Client: An arginine stands out at this site on Cytochrome C from Alteromonadaceae, a long, charged side chain among mostly small or nonpolar residues.

The target is: MKKLCLLVCLTLGFTASVTAEGDPEAGKAKSAVCAACHGPDGNSMIDMNPKIAGQHANYLAKQLTEFRLASSTGGAEGRNNAVMNGMAAPLSDQDIADLAAYFSSQEAKPGATPENFVEAGAALYRGGDADRGVTACIACHGPSGNGMQLAGFPDISGQHVAYTTAQLKAFRAGERHNDMNGMMRDVASKLTDEDIEILANYIAGLH

The starting antibody Fv is: VH: EVQLQQSGPELVQPGASVKISCKTSGYTFTSYDIHWVKQSHGKSLEWIGGIFPDDGLTSYKQSFKDKATLTVDKSSSTAYMELNSLTSEDSAVYYCATDFFEYWGQGTLVTVSA VL: DILLTQSPAILSVSPGERVSFSCRASQSIFIIVHWFQQRINGSPRLLIEYASLLESGIPSRFSGSGSGTDFTLTINSVESEDIADYYCQQFSMQPYTFGSGTKLEIK

Computed backbone of the complex, before any changes:
């Protein structure tokens, strides 16, 4: 009876809560604390704080969950960022689902690519560089930078140059290590500082 | 439903040019690349190049850089490939495909006769 | 350019057999590999995305695996409609390249 009850509760609870369904209106109500850094609709005006408006809900949920995991593991697991670890620590799974639903439903505001980065950015983003083993960003993030929700590839389009630069450097250094199968660490490990500058500026103008 | 409808077969003489069309429907034409692929009889597939319809930006495999010209007409959601200075080695089936090669046209047979 | 080597060139099997197709890349392409089926007189048909993701509408007897340089397409119980040429393709880096293909035949 005890083993059967545990099995039934575990299987029913597990299947019912594997992908908690998010409510965008509940998420909006919970979002006030997020707005100070990310803006009320997720279109941050501060270049070190990412735009999260229109981002894929499953990616947002993953990031919030992994910020929370880093909080509970002292940064050993998940995604380490002292501010976001603290913000995510008190969030329930339902809170995360609701916030992800809210911000994913918001419209992203575009950025721009300075003209001097357009040619070099297009070449590297779209073609990669086989001689150096640099993977083309377009292979996963698409020609518009919109990613692919079902594969877990985030929308990177229009993101702040400073944020994109910081993330590519963090992946390259292994400081950010919550990427599936080390995918972004492998890609970023091949990039020079110049490559990162070119890509971050090119990505800012995608939409 | 995404569809790519290519123009019909071409029988051409050596030295001529041919322009193949690829009319798309069922998705936002300007948001995704169109790629072109060559398949010679009994051989594998060979990527020719691609075009991003939004800004007309092209990329080509080096061996096709002087052979193929890719263009788009946004108003008709149609991509084009022009092959110039045709030789018998250009006889093949030519395909258009969407981003990540998820959707393909039916192919256009080009035959260059002596 | 990234060379994709497919082996064997021809697979001859009986209906219901399990069959595997090999694709080897000349350098690491992580999981950025698609698999295509091409029936006689047909266009290529996407089967597997990113080495292992089954395309919508493709029968579950098809599966893919691998990462880095070695990739495998598997049909766990071959049916007569599976007679075709099979290609792997990389889009990790331009120029995009296709494998030489493997022809599946019925004995």
């Amino acid at each position: 009876m005890k083993k059967l009850c545990l099995l039934v509760c575990l299987t029913l609870g597990f299947t019912a809560s594997v992908t908690a369904e998010g409510d965008p209106e509940a998420g909006k109500a919970k979002s006030a604390v997020c707005a100070a850094c990310h803006g009320p609709d997720g279109n941050s005006m501060i270049d070190m704080n990412p735009k999260i408006a229109g981002q894929h809900a499953n990616y947002l949920a993953k990031q919030l969950t992994e910020f929370r995991l880093a909080s509970s593991t002292g940064g050993a697991e998940g995604r380490n960022n002292a501010v976001m670890n603290g913000m995510a620590a008190p969030l329930s799974d339902q809170d995360i689902a609701d916030l992800a639903a809210y911000f994913s439903s918001q419209e992203a505001k575009p950025g721009a690519t300075p003209e001097n980065f357009v040619e070099a950015g297009a070449a590297l983003y779209r073609g990669g560089d086989a001689d150096r083993g640099v993977t083309a960003c377009i292979a996963c993030h698409g020609p518009s930078g919109n990613g692919m929700q079902l594969a877990g590839f985030p929308d990177i389009s229009g993101q702040h140059v400073a944020y994109t630069t910081a993330q590519l450097k963090a992946f390259r250094a292994g400081e950010r290590h919550n990427d599936m199968n080390g995918m972004m660490r492998d890609v970023a490990s091949k990039l020079t500082d110049e490559d990162i500058e070119i890509l971050a500026n090119y990505i800012a103008g995608l939409h | 439903e995404v569809q790519l409808q290519q123009s019909g077969p071409e029988l051409v003489q050596p030295g001529a040019s041919v322009k193949i069309s690829c009319k798309t429907s069922g998705y936002t034409f300007t948001s995704y690349d169109i790629h072109w692929v060559k398949q010679s009889h009994g051989k594998s597939l060979e990527w020719i190049g691609g075009i991003f319809p939004d800004d007309g930006l092209t990329s080509y495999k080096q061996s096709f850089k002087d052979k193929a010209t890719l263009t788009v007409d946004k108003s008709s959601s149609t991509a084009y490939m022009e092959l110039n200075s045709l030789t018998s080695e250009d006889s093949a089936v030519y395909y258009c495909a969407t981003d990540f090669f998820e959707y393909w046209g039916q192919g256009t047979l080009v035959t260059v006769s002596a | 350019d990234i060379l994709l080597t497919q082996s064997p060139a021809i697979l001859s099997v009986s209906p219901g057999e399990r069959v595997s197709f090999s694709c080897r890349a000349s350098q690491s392409i992580f999981i950025i590999v698609h698999w295509f089926q091409q029936r006689i007189n047909g266009s290529p048909r996407l089967l597997i995305e990113y080495a292992s993701l089954l395309e919508s509408g493709i029968p579950s007897r098809f599966s893919g695996s691998g990462s880095g340089t070695d990739f495998t397409l598997t049909i766990n119980s071959v049916e007569s409609e599976d007679i075709a040429d099979y290609y792997c393709q990389q889009f990790s880096m331009q120029p995009y390249t296709f494998g030489s293909g493997t022809k599946l035949e019925i004995k």

How do they meet?

Consultant: That arginine is target R126, on a helix, and it forms a salt bridge with HC D33. HC and LC mark the antibody's heavy and light chains, each numbered sequentially. The heavy chain also covers target P143, while the light chain hydrogen-bonds to the target backbone at R126, G127, A136 and A139. All structures and outcomes here are computed predictions, with no assay behind them.

Client: What happens with LC Y50F and LC S92T together?

Consultant: Predicted binding is far weaker, so the start remains the baseline. LC Y50, in CDR-L2, hydrogen-bonds to the backbone of target A139 and lies against M148 and F153. LC S92, in CDR-L3, bonds backbone to backbone with target A136. The mutant has no reliable placement. Phenylalanine's lack of a hydroxyl is a plausible cause, but the pair doesn't isolate it.

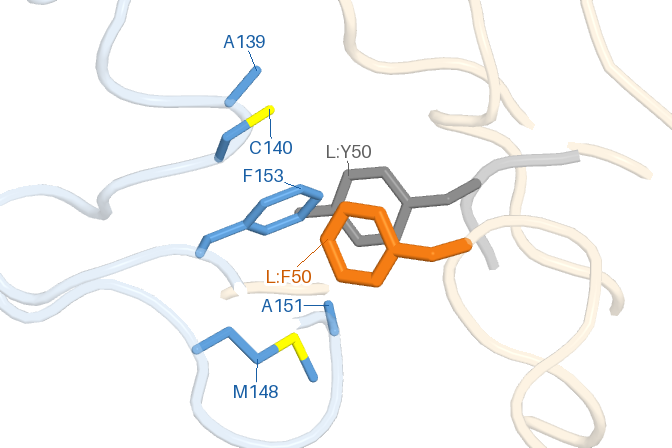
LC Y50F is shown near target A139, M148 and F153, with the old side chain gray, the new one orange and target residues blue. In every panel, a dashed line is a polar contact in that particular model; a bond that most other predictions lack is treated as absent in the text.

Client: And HC S31T, in CDR-H1?

Consultant: Predicted binding is essentially unchanged, and the baseline stays. Serine has a backbone hydrogen bond with target S144, whereas threonine only grazes P143. That bond seems to contribute little.

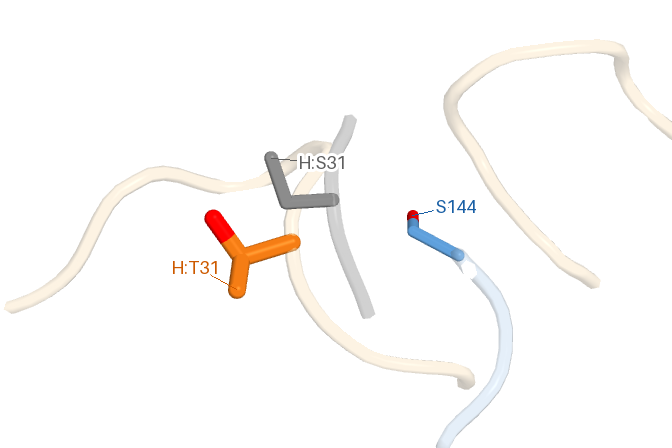
HC S31T is shown beside target S144.

Client: How does LC I32T fare in CDR-L1?

Consultant: The modelled interaction gets weaker, so isoleucine stays. It brushes target T135, A139 and C140, while the smaller, more polar threonine brushes only A139. HC F100 also trades target M148 for I138. Even light nonpolar contact may be useful here.

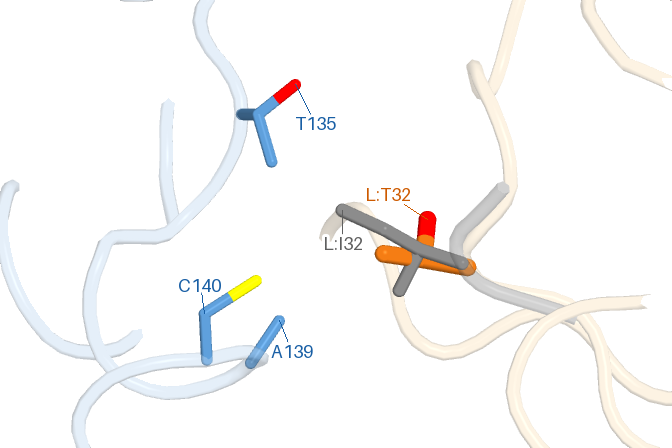
LC I32T is shown with target T135, A139 and C140.

Client: What about HC D99R, in CDR-H3?

Consultant: Predicted binding is stronger, and this mutant becomes the baseline. The contacts don't explain it: aspartate rests on target P143, arginine finds no lasting partner, and HC F100 loses target M148. Reversing the charge might suit this acidic target.

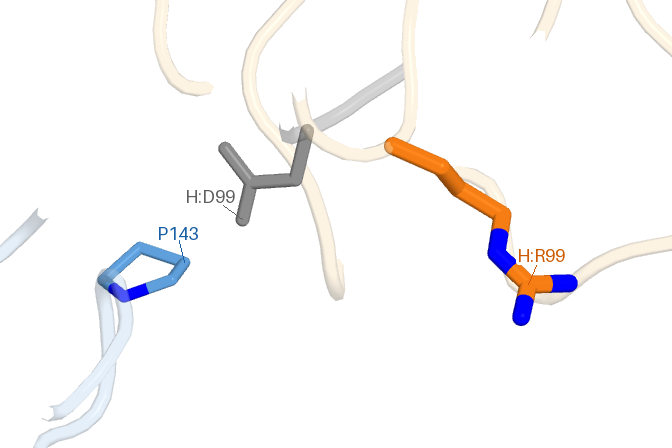
HC D99R is shown beside target P143.

Client: What does LC Y50I do?

Consultant: It makes the modelled interaction much weaker and is dropped. Tyrosine bonds to target A139 and now rests against C140, M148 and F153; with isoleucine, no dependable complex emerges. Hydrophobic bulk alone apparently cannot replace the ring and its hydroxyl.

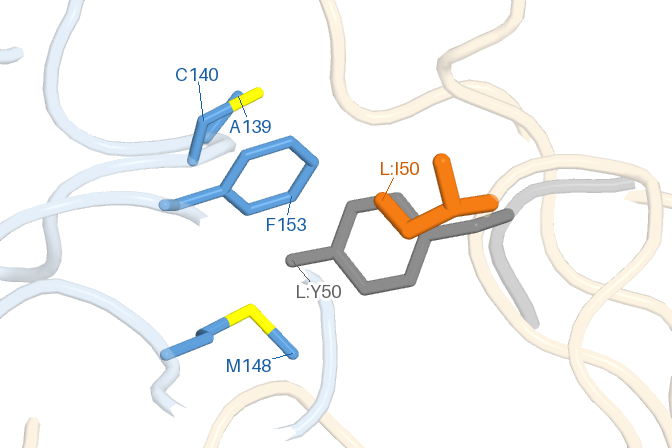
LC Y50I is shown with target A139, C140, M148 and F153.

Client: And LC M93D, in CDR-L3?

Consultant: Predicted binding is far weaker, so methionine stays. It lies along a target loop at A130, G133, V134 and T135, while the mutant cannot be placed with confidence. Burying a charge there, near target D129, is probably costly.

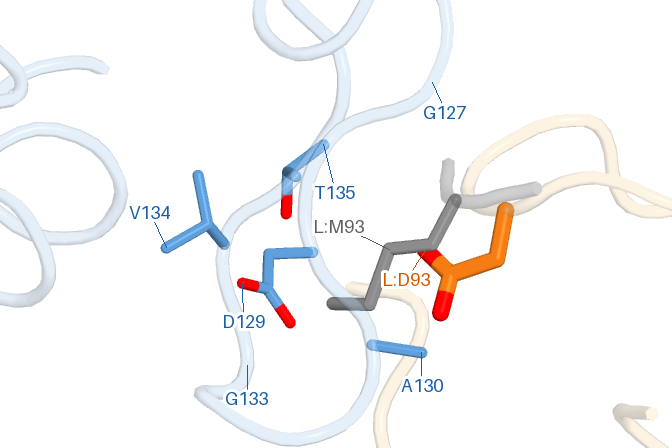
LC M93D is shown with target D129, A130, G133, V134 and T135.

Client: How about LC M93Q?

Consultant: Again the modelled interaction gets much weaker, and the baseline holds. Methionine's loop contacts give way to an uncertain pose. Glutamine is neutral and similar in length, so charge alone cannot explain both results. The loop may disfavor these strongly polar tips.

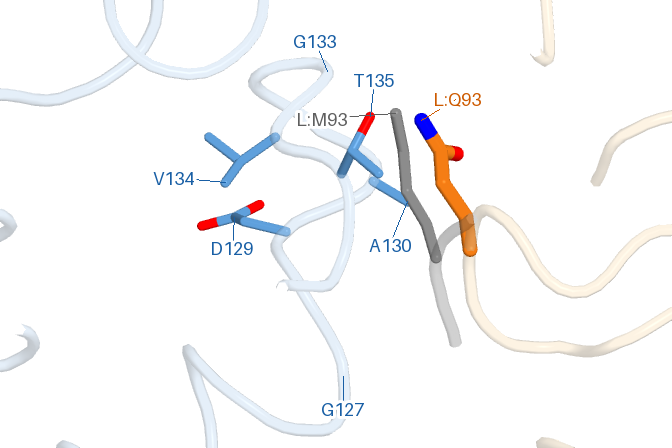
LC M93Q is shown with target A130, G133, V134 and T135.

Client: What comes of LC Q94F, next door?

Consultant: Stronger predicted binding makes this the new baseline. Glutamine's hydrogen bond to the target R126 backbone goes, but the backbone bond with G127 survives, and the ring lies against both residues. An aromatic face suits arginine's long side chain and glycine's exposed backbone.

Heavy-chain contacts shift too, which may contribute. Target R126 switches its salt bridge from HC D33 to HC D55 and loses its packing with HC L57. HC F52 moves from target P143 to I138, which HC R99 also reaches.

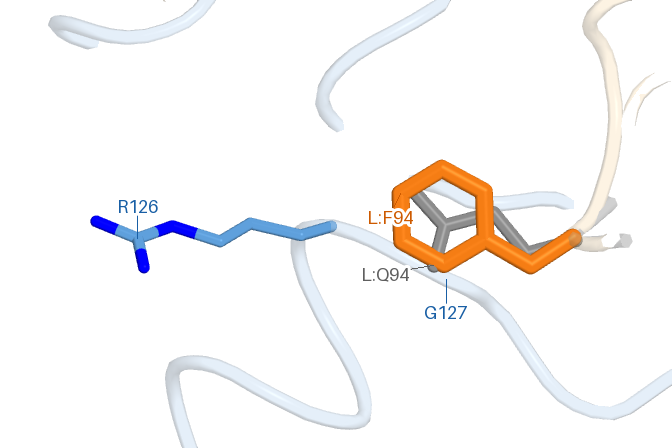
LC Q94F is shown with target R126 and G127.

Client: And HC L57F combined with LC S92T?

Consultant: The modelled interaction gets stronger, and both are carried forward. In CDR-H2, leucine only skims target A122 and R126, whereas the larger phenylalanine settles against A123 and R126. LC T92 keeps the backbone bond to target A136, and LC F30 gains target T135, D186 and V187. Neither mutation earns sole credit, though threonine's acceptability here points toward LC Y50F as the earlier problem.

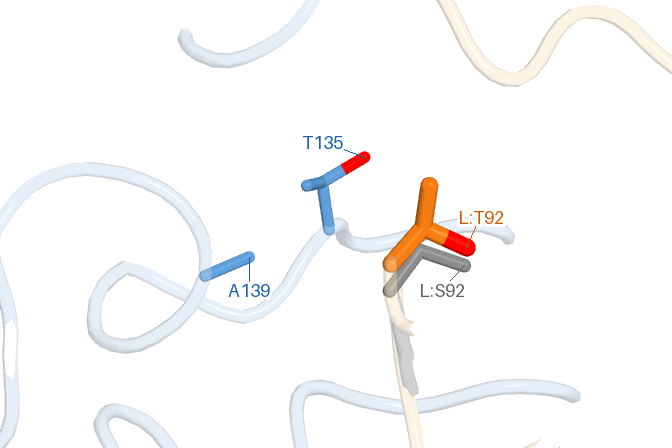
LC S92T is shown near target T135 and A139.

Client: What about LC Y96F, in CDR-L3?

Consultant: Predicted binding is weaker, so tyrosine remains. It lightly touches target R126 and I138, while phenylalanine holds no consistent contact. The hydroxyl may support the local arrangement, but such faint contacts leave the cause unclear.

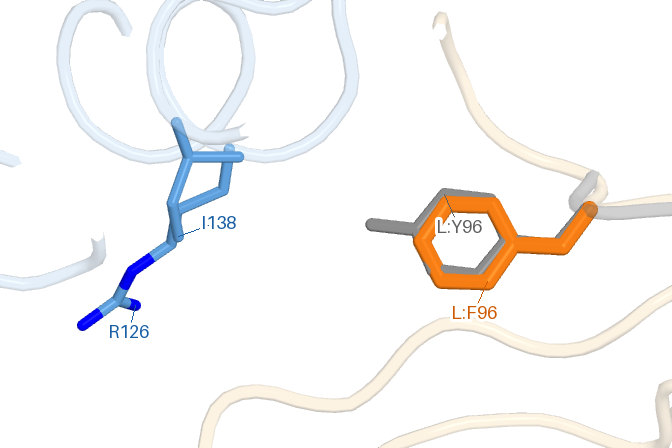
LC Y96F is shown with target R126 and I138.

Client: How does LC F30L do in CDR-L1?

Consultant: It strengthens predicted binding and joins the baseline. Phenylalanine touches target T135, M183, D186 and V187, while leucine keeps only D186, so the contacts don't account for the gain. A smaller side chain may fit more easily against this helix.

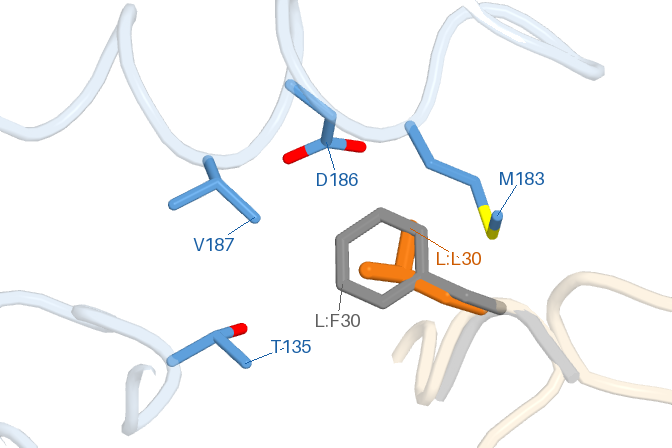
LC F30L is shown with target T135, M183, D186 and V187.

Client: And LC I32M?

Consultant: The modelled interaction gets weaker, and the mutation is dropped. Isoleucine now sits against target A139 and C140, but methionine retains only C140. Taken with threonine, this suggests a preference for a side chain that is both branched and nonpolar.

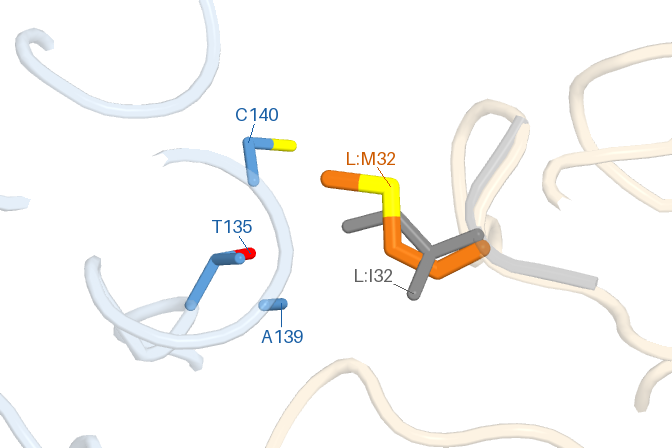
LC I32M is shown with target T135, A139 and C140.

Client: What happens with LC M93H?

Consultant: Predicted binding is about the same, so the baseline keeps methionine. That residue now touches target A130 and G133, and histidine keeps A130. Histidine is polar too, but its ring may offer a packing surface that aspartate and glutamine lack. The baseline also differs from the one behind those mutants.

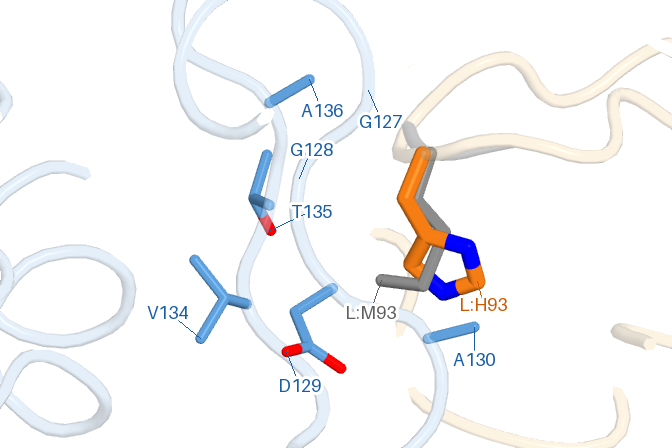
LC M93H is shown with target D129, A130, V134 and T135.

Client: What about HC Y32R with LC L30E?

Consultant: Together they weaken predicted binding, and neither is kept. HC Y32, in CDR-H1, rests on target P143, while arginine there has no stable contact. LC E30 replaces leucine's packing on target D186 with a nearby like charge. Lost packing, repulsion or both could be responsible.

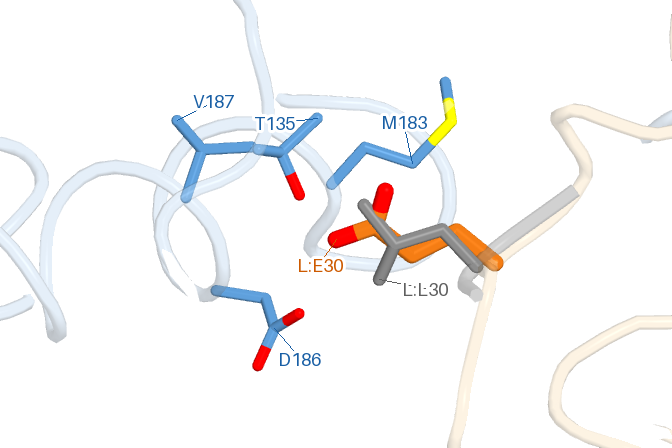
LC L30E is shown with target T135, M183, D186 and V187.

Client: Which design is best overall?

Consultant: The one carrying HC L57F, HC D99R, LC F30L, LC S92T and LC Q94F. Its predicted binding is far stronger than the start's, and its interface is confidently modelled.

Its sequence is: VH: EVQLQQSGPELVQPGASVKISCKTSGYTFTSYDIHWVKQSHGKSLEWIGGIFPDDGFTSYKQSFKDKATLTVDKSSSTAYMELNSLTSEDSAVYYCATRFFEYWGQGTLVTVSA VL: DILLTQSPAILSVSPGERVSFSCRASQSILIIVHWFQQRINGSPRLLIEYASLLESGIPSRFSGSGSGTDFTLTINSVESEDIADYYCQQFTMFPYTFGSGTKLEIK

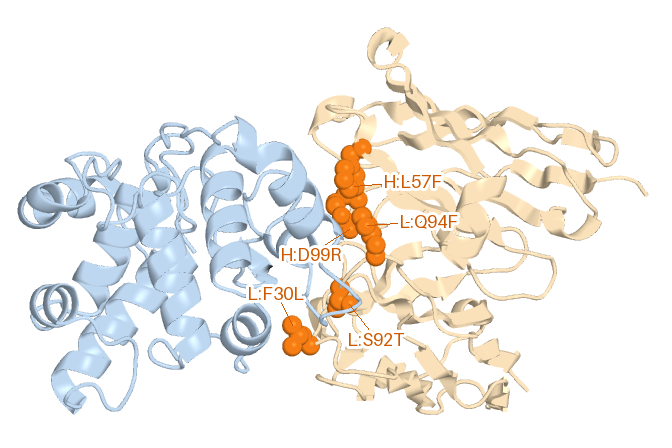
The final complex is shown with the target pale blue, the binder pale orange and side chains that differ from the start as orange spheres.

Client: So what does this target want from a binder?

Consultant: The predictions favor aromatic rings around target R126, at HC 52, HC 57 and LC 94, with HC D55 supplying a salt bridge. They favor tyrosine at LC 50 to bond with target A139 and cover M148 and F153, plus backbone bonds from LC 92 and LC 94 to target A136 and G127. Target P143 is covered by HC Y32, HC F100 and HC R99, where arginine is preferred to aspartate. Elsewhere they favor leucine at LC 30, isoleucine at LC 32, tyrosine at LC 96 and methionine at LC 93, where histidine is tolerated.

They argue against isoleucine at LC 50, aspartate or glutamine at LC 93, threonine or methionine at LC 32, and phenylalanine at LC 96. Less certainly, since the evidence comes from paired mutations, they discourage removing the LC Y50 hydroxyl, replacing HC Y32 with arginine, or placing an acid beside target D186.